Nanobody design against a YkgJ family cysteine cluster protein

The target was a YkgJ family cysteine cluster protein from Bacteroidota, possibly a single domain of it. The site spanned helices and loops, with an aromatic patch bordered by charged and polar side chains. All structures and outcomes given here were predicted by a model, and none was measured experimentally.

Target sequence: MKYQEDLDIAQENKADNKRLGKQMRRTPERKLDEIFHAEHEKAFQDIDCLECANCCKTTSPIFRDVDIKKLAKRFRVKPIQFIDQYLRVDEDEDYVLKLAEPCPFLFDDNSCSVYEDRPRACSEYPHTDRKKMFQIIPLTLTNAEICPAASRIVEAMRNI

Starting nanobody: EVQLVESGGGLVQPGGSLRLSCAASGRTSRIYEMGWFRQAPGKGRELVASIFALVGFTYYPDSVEGRFTISRDNAKRMVYLQMNSLRAEDTAVYYCAAQYQRGRYDYDTYWGQGTQVTVSS

In silico complex, binder last:
Amino acid sequence: MKYQEDLDIAQENKADNKRLGKQMRRTPERKLDEIFHAEHEKAFQDIDCLECANCCKTTSPIFRDVDIKKLAKRFRVKPIQFIDQYLRVDEDEDYVLKLAEPCPFLFDDNSCSVYEDRPRACSEYPHTDRKKMFQIIPLTLTNAEICPAASRIVEAMRNI
Amino acid sequence: EVQLVESGGGLVQPGGSLRLSCAASGRTSRIYEMGWFRQAPGKGRELVASIFALVGFTYYPDSVEGRFTISRDNAKRMVYLQMNSLRAEDTAVYYCAAQYQRGRYDYDTYWGQGTQVTVSS
Repeated sequence: MKYQEDLDIAQENKADNKRLGKQMRRTPERKLDEIFHAEHEKAFQDIDCLECANCCKTTSPIFRDVDIKKLAKRFRVKPIQFIDQYLRVDEDEDYVLKLAEPCPFLFDDNSCSVYEDRPRACSEYPHTDRKKMFQIIPLTLTNAEICPAASRIVEAMRNI
Repeated sequence: EVQLVESGGGLVQPGGSLRLSCAASGRTSRIYEMGWFRQAPGKGRELVASIFALVGFTYYPDSVEGRFTISRDNAKRMVYLQMNSLRAEDTAVYYCAAQYQRGRYDYDTYWGQGTQVTVSS
């Protein structure tokens, strides 16, 4: 897989990430966001998600009601029909894909066939350009094992 | 580039059946929806059936619901329209169409040349 070295680094550094997470929590909230946002921009200048698509091949987003309504409209079905065919309710009562390895909407060339109507969770993944990054430090470290851009962002954070 | 080739049109009596076929060739990997449209003389082109290429959702307008069935064979890159209980008002040129996603926000529609279906006693 292209960018596999970024994922290998995240795996190798798994044990150190606990310490890194504590360091991130000690960083003032506004400064943490500024660093994450700057590194987010750098990482996505270099990474082409069409060459990767690992998140689309290995994980499921959460589908909010708004996401379901948009996709149901796109497919010209009722929301309940879309839910019944493609989604399940997980233990946290969230809608997720029944089958996510790979996402059923992913073309063979790694592009999304429903790009304009992606769930918010997909369009914002790996969530490294949001406000209040301190709230999702454990999630961000987990995402680094999946997303090469997230891995590079986390690696850049080691020197703060 | 996508090419679509239709077959199966012809003359049939009211109450009869026909099966239309559409073979897709070329760069078909980015087709997200296939469908059948028809155009009667002096009228606009109307959708009569569609099927999404990656997902299995189908759509039919009320005028053909229950009489027409769209299906696909992905291995052969074929889409079919089974037309049953045909009526005179089904007489039209039938077109196969493919909805193609060229880019994230860029879409194209490819059309076959059409095949005549005539329902007459």

Residues are numbered sequentially along each chain, not by an antibody scheme. At the start, the binder's CDR2 residues Phe52, Leu54, Val55 and Phe57 covered the patch around target Phe75, Tyr86 and Phe105. CDR1 formed salt bridges to target Arg76 and Asp109, while CDR3 reached target Tyr115 and Glu116. Each candidate was made from, and compared with, the working design, meaning the best so far. All changes were to the binder.

1. Arg30→Asn, Phe52→Tyr, Leu54→Tyr and Arg104→Gly together ranked far lower than the starting design. The candidate could not be placed reliably on the target. It gave up the charge that paired with target Asp109 and the side chain that bonded to target Tyr115, and brought hydroxyls to the aromatic patch. Any of these could have contributed.

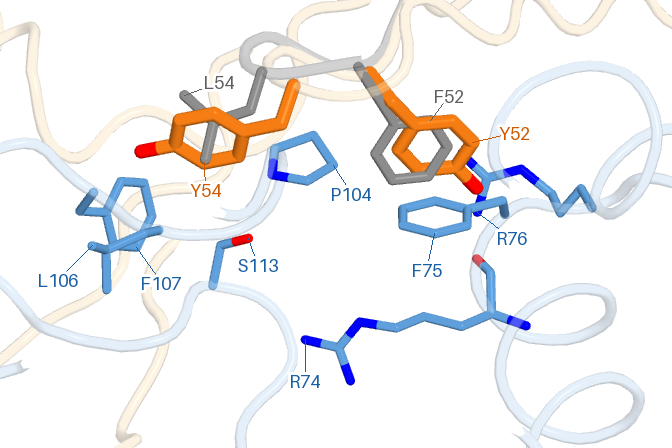
Phe52→Tyr and Leu54→Tyr laid onto the earlier pose near target Phe75, Arg76 and Phe107, with old side chains gray, new ones orange and target residues blue. The close-ups each come from a single predicted structure, whose polar contacts are dashed; only those that persist from model to model count as bonds in the text.

2. Asp106→Gly scored above the starting design and became the working design. Neither residue at this CDR3 position held a lasting contact with the target. Elsewhere, binder Tyr32 and Tyr107 gained hydrogen bonds to target Arg74, Tyr32 met target Ser113, and binder Tyr59 left target Arg76. The benefit was probably indirect, perhaps because glycine let the loop settle differently.

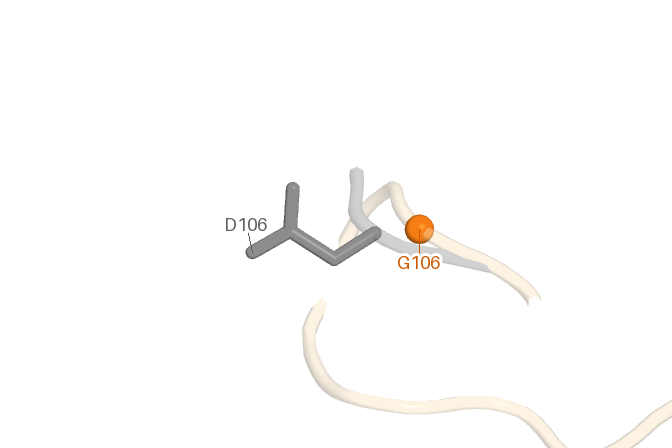
Asp106→Gly, with no target residue near enough to be drawn.

3. The candidate with Leu54→Val, Tyr59→Trp, Gln101→Leu and Tyr105→Glu was expected to be a far weaker binder, and its position on the target was uncertain. Leucine could not reproduce the side-chain hydrogen bond from Gln101 to the backbone of target Cys112. Glutamate put an acid where Tyr105 had rested on target Glu116, so repulsion was another possible cause.

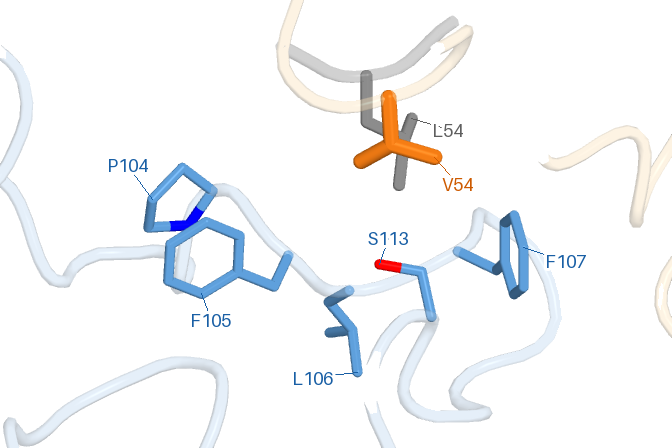
Leu54→Val beside target Phe105 and Phe107.

4. Gly56→Thr with Gln101→Lys ranked higher, and both were carried forward. In CDR2, Thr56 kept the backbone hydrogen bond to target Tyr86 and added a bond to target Gln85. In CDR3, Lys101 stayed against target Phe107 and Ser113 but traded the Cys112 bond for a salt bridge with target Glu116, to which binder Tyr107 also bonded. These gains apparently outweighed placing lysine near the positive target Arg74, though neither change was tested alone.

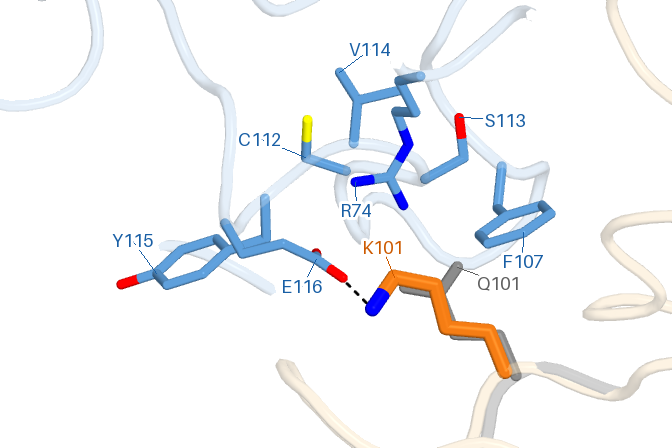
Gln101→Lys among target Arg74, Phe107, Ser113 and Glu116.

5. Ser29→Thr, Leu54→Asp, Phe57→Val and Tyr107→Lys scored far below the working design, with no dependable model of the complex. Phe57 had lain among target Phe75, Val77, Phe82, Gln85 and Tyr86, a space valine would probably underfill. Aspartate put a charge at a position facing aromatic rings, and lysine replaced a hydrogen-bond partner of target Arg74 with a like charge.

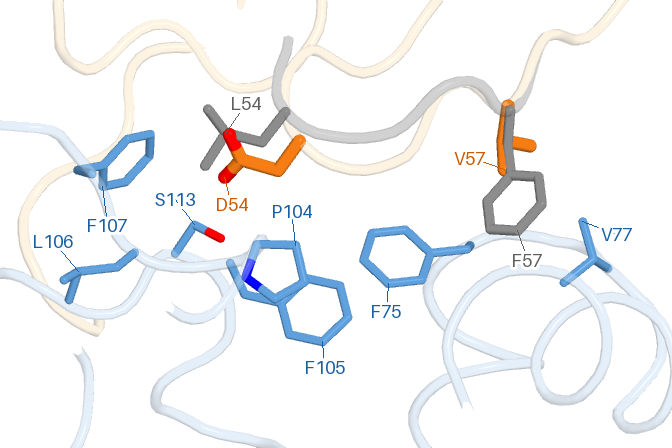
Phe57→Val and Leu54→Asp overlaid on the earlier pose, near target Phe75, Val77, Phe105 and Phe107.

6. With Leu54→Ile and Tyr107→Arg, the candidate ranked far lower. Its binding geometry was unresolved. Isoleucine branches closer to the backbone than leucine and may have fitted target Phe105 and Phe107 less well. Alternatively, arginine may have been repelled by target Arg74, which Tyr107 had linked to target Glu116.

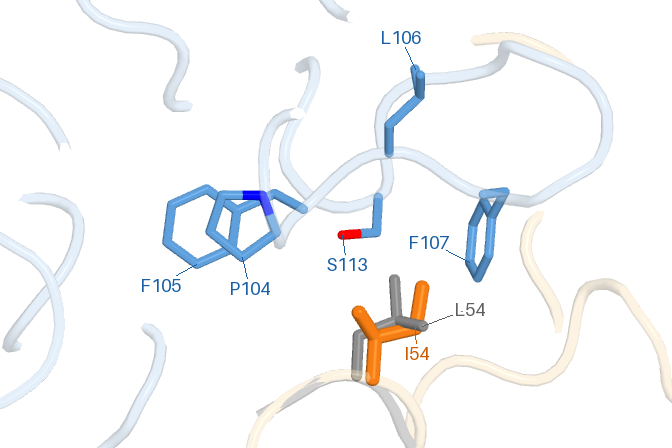
Leu54→Ile next to target Pro104, Phe105 and Phe107.

7. Phe52→Leu alone was expected to give a far weaker binder. The CDR2 ring had rested against target Phe75 and Arg76, and without it no trustworthy placement emerged. Because leucine is also hydrophobic, the position seemed to need the size or flat face of phenylalanine, which suits both aromatic and arginine neighbours.

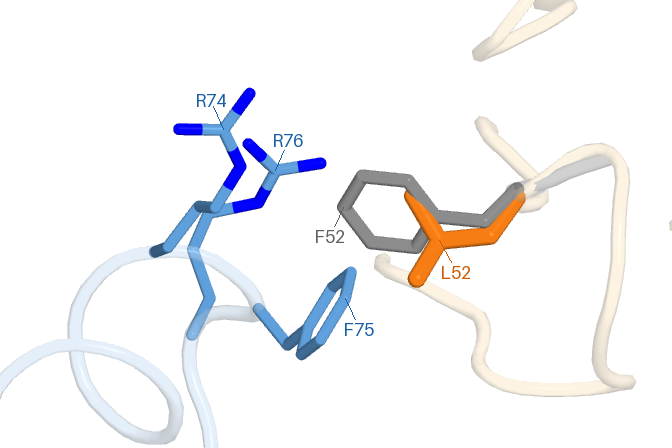
Phe52→Leu set on the earlier pose beside target Arg74, Phe75 and Arg76.

8. Combining Ser50→Gly, Phe52→Gln, Arg104→Leu and Tyr105→Trp gave a candidate that scored far below the working design. Its new contacts could not be assigned. Losing the Phe52 ring was a plausible cause, given candidate 7, although the CDR3 changes also altered side chains that had met target Tyr115 and Glu116.

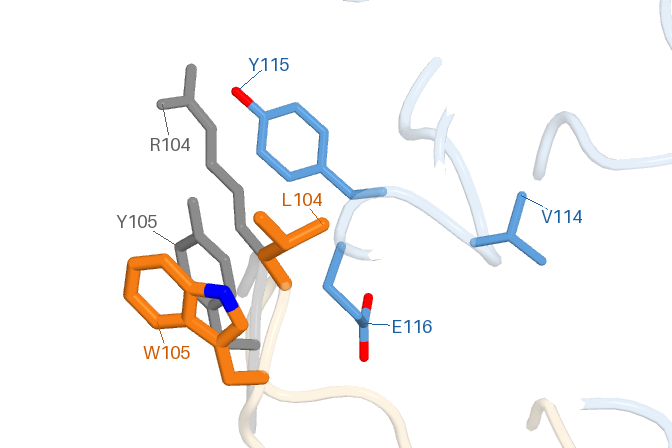
Tyr105→Trp and Arg104→Leu superimposed on the earlier pose by target Val114, Tyr115 and Glu116.

9. Arg30→Gln plus Phe52→Met ranked far lower, and the model found no convincing arrangement. Glutamine lacked the charge for a salt bridge with target Asp109. Methionine, like leucine before it, offered target Phe75 a hydrophobic chain without a ring. The two effects could not be separated.

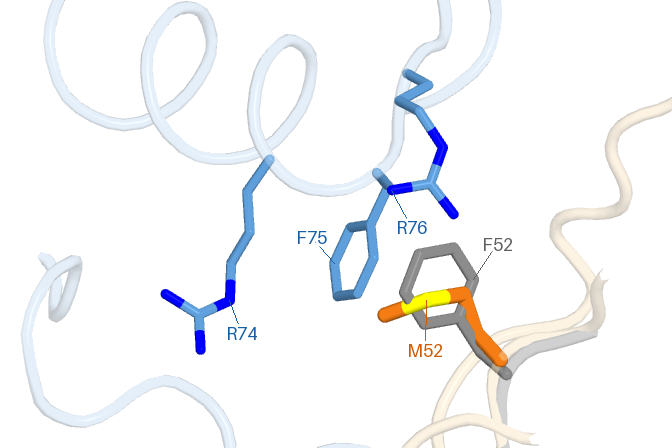
Phe52→Met laid onto the earlier pose near target Arg74, Phe75 and Arg76.

10. Arg30→Lys ranked about level with the working design and was not adopted. At this CDR1 position, lysine kept the salt bridge with target Asp109 and the contact with target Phe107, but lost the hydrogen bond to target Ser111. A long, positive side chain appeared to matter more than that bond.

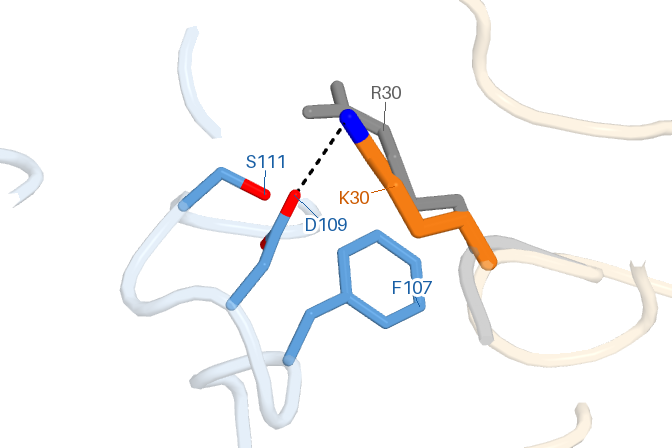
Arg30→Lys with target Phe107, Asp109 and Ser111.

11. Pairing Arg30→Lys with Arg104→Tyr scored below the working design. Lys30 behaved as before. Tyr104 touched target Leu50 and Tyr115 but lacked arginine's hydrogen bond to the latter. Binder Phe52 also lost contact with target Arg76, and binder Tyr107 its bond to target Glu116. Since Lys30 alone had been neutral, Tyr104 was the likelier cost in this setting.

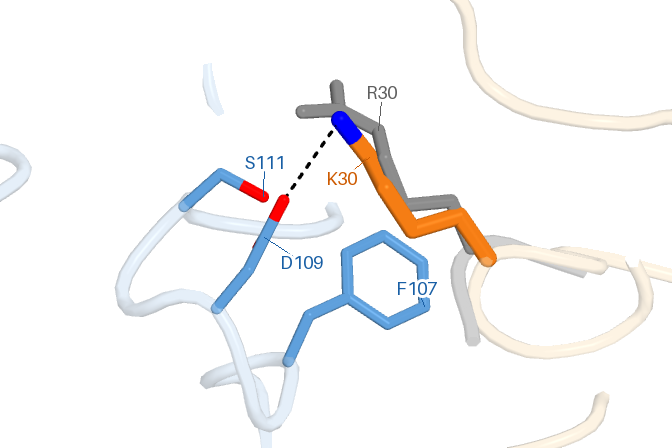
Arg30→Lys facing target Phe107, Asp109 and Ser111.

12. Ser50→Gly, Phe52→Arg, Val55→Asn and Lys101→Arg were expected to make a far weaker binder. No bound orientation was well supported. Arg52 would have brought positive charge near target Arg76, while Asn55 put a polar amide where valine had met target Phe75, Tyr86 and Phe105. Either could have disrupted the patch, so little was learned about arginine at position 101.

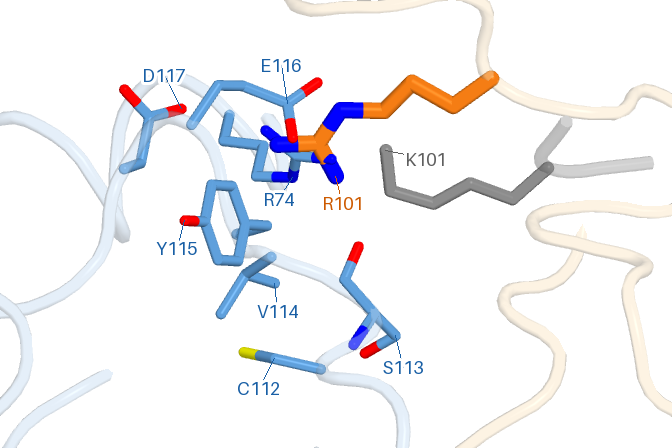
Lys101→Arg overlaid on the earlier pose among target Arg74, Ser113 and Glu116.

13. The candidate carrying Tyr32→Arg and Arg104→Phe ranked far lower and could not be positioned with any certainty. In CDR1, Tyr32 had bonded to target Arg74 and lain against it and target Phe107 and Ser113. Arginine there may have been repelled by Arg74, though a contribution from Phe104 was not excluded.

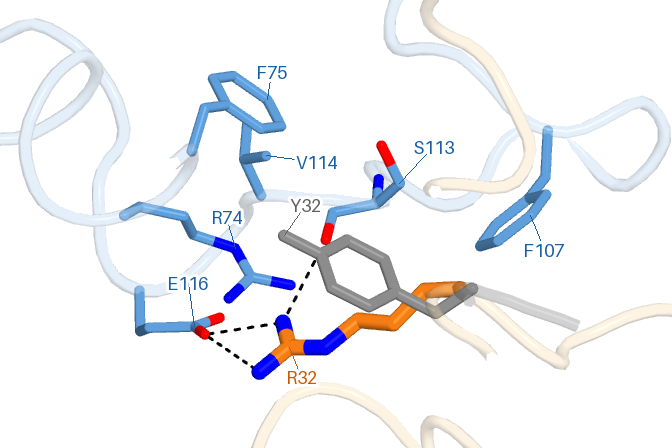
Tyr32→Arg near target Arg74, Phe107 and Ser113.

14. Tyr32→Trp and Leu54→Trp scored far below the working design. Both original side chains had touched target Phe107, so enlarging them together may have crowded that part of the site. The predicted complex was too uncertain to confirm this.

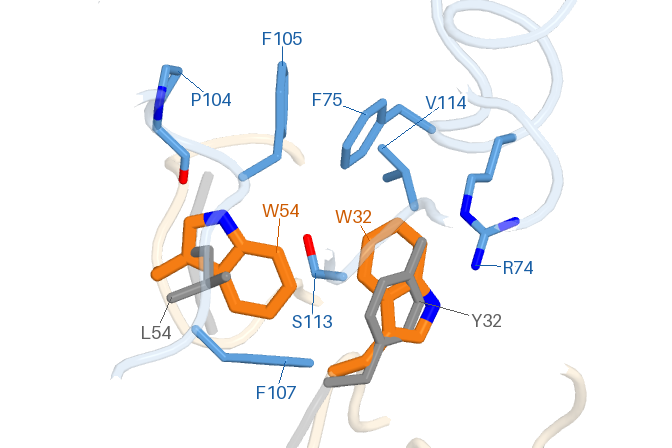
Tyr32→Trp and Leu54→Trp around target Arg74, Phe75, Phe105 and Phe107.

15. Thr56→Asn left the ranking essentially unchanged, and threonine stayed. Asparagine kept the backbone hydrogen bond to target Tyr86 but lost the bond to target Gln85. That bond therefore seemed to add little, which hinted, without proving it, that Lys101 had mattered more in candidate 4.

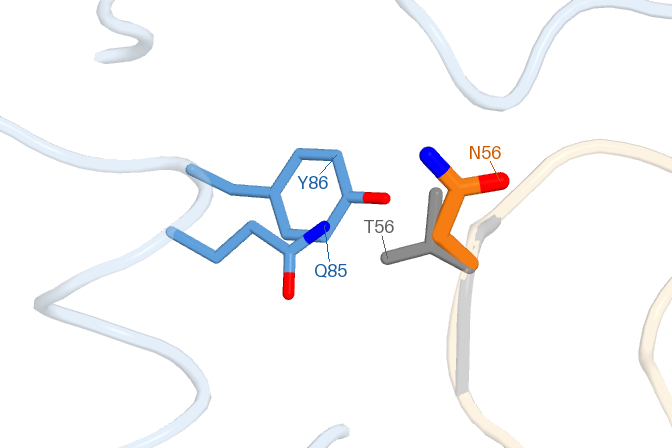
Thr56→Asn beside target Gln85 and Tyr86.

16. With Tyr32→Ser, Thr56→Ile, Arg104→Leu and Tyr105→Ile, the candidate was expected to be a weaker binder. Ser32 only grazed target Phe107 and no longer reached target Arg74 or Ser113. The other new side chains kept their target neighbours, but without the hydrogen bonds to Gln85 and Tyr115. New bonds from binder Gly106 to target Glu116 and from binder Tyr107 to target Ser113 evidently did not compensate. The missing ring at position 32 was a plausible cause, though not an isolated one.

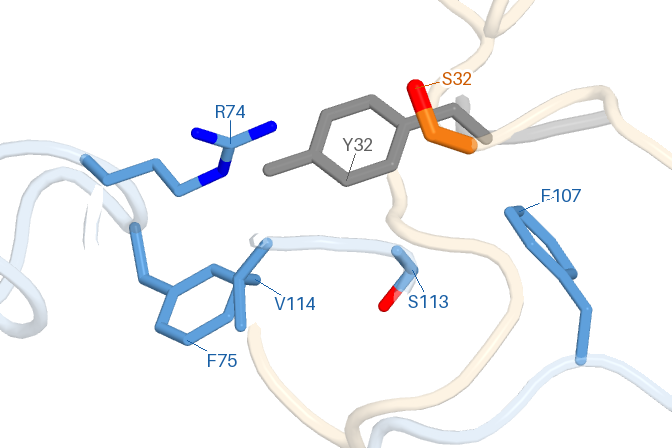
Tyr32→Ser with target Arg74, Phe107 and Ser113.

17. Arg30→Lys, Tyr32→Phe, Gly103→Asn and Arg104→Tyr ranked higher and were all kept. Lys30 held both the salt bridge to target Asp109 and the bond to target Ser111. Phe32 gave up the hydrogen bond to target Arg74 and the Phe107 contact, and lay against target Arg74, Phe75, Ser113 and Val114. Asn103 and Tyr104 both reached target Leu50, with Tyr104 also on target Tyr115. Binder Gly106 bonded through its backbone to target Glu116, binder Tyr107 exchanged its Arg74 bond for one to the backbone of target Ser113, and binder Lys101 was no longer close to Arg74. Binder Thr56 lost its bond to target Tyr86. Because Lys30 with Tyr104 had ranked lower in candidate 11, the gain appeared to depend on Phe32, Asn103 or both.

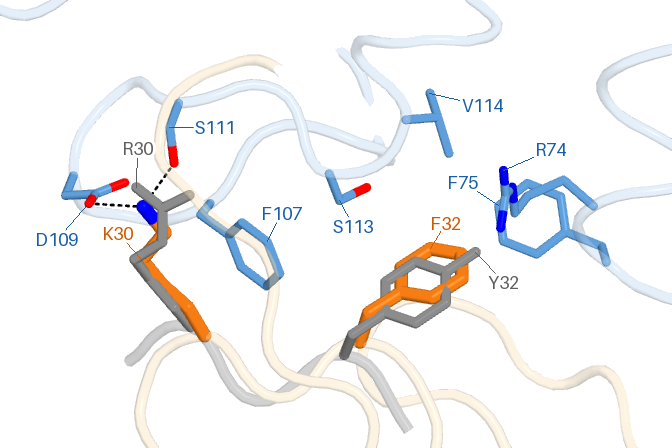
Tyr32→Phe and Arg30→Lys among target Arg74, Phe75, Phe107, Asp109 and Val114.

Candidate 17 was the best design overall. It ranked far higher than the start, and its interface was predicted with confidence. It carried Arg30→Lys, Tyr32→Phe, Gly56→Thr, Gln101→Lys, Gly103→Asn, Arg104→Tyr and Asp106→Gly.

Final nanobody: EVQLVESGGGLVQPGGSLRLSCAASGRTSKIFEMGWFRQAPGKGRELVASIFALVTFTYYPDSVEGRFTISRDNAKRMVYLQMNSLRAEDTAVYYCAAQYKRNYYGYDTYWGQGTQVTVSS

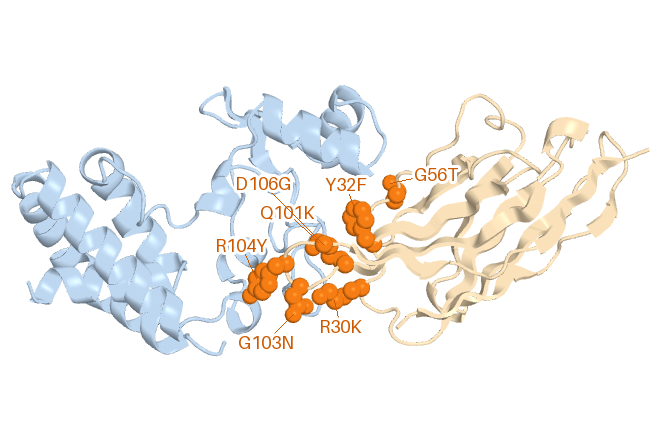
The whole final complex, with the target pale blue, the binder pale orange and side chains that differ from the start as orange spheres.

The predictions favored a hydrophobic CDR2 over the target's aromatic patch: binder Phe52 on target Phe75 and Arg76, Leu54 on Phe105 and Phe107, and Val55 and Phe57 around Phe75 and Tyr86. The evidence was clearest for Phe52, where even leucine ranked far lower. Every candidate that altered the other three also fell sharply, but always alongside further changes.

Around this core, they favored a positive side chain at binder position 30 for target Asp109, and phenylalanine or tyrosine at position 32 beside target Arg74. Binder Glu33 paired with target Arg76 but was never varied, and position 56 accepted threonine or asparagine. The favored CDR3 had Lys101 paired with target Glu116, glycine at 106, and Asn103, Tyr104 and Tyr105 spread over target Leu50 and Tyr115, although the value of Tyr104 depended on the accompanying changes. Mostly on the evidence of combined changes, the predictions argued against polar or reshaped side chains in the CDR2 core, and against replacing the rings at binder positions 32 and 107 with positive charges next to target Arg74.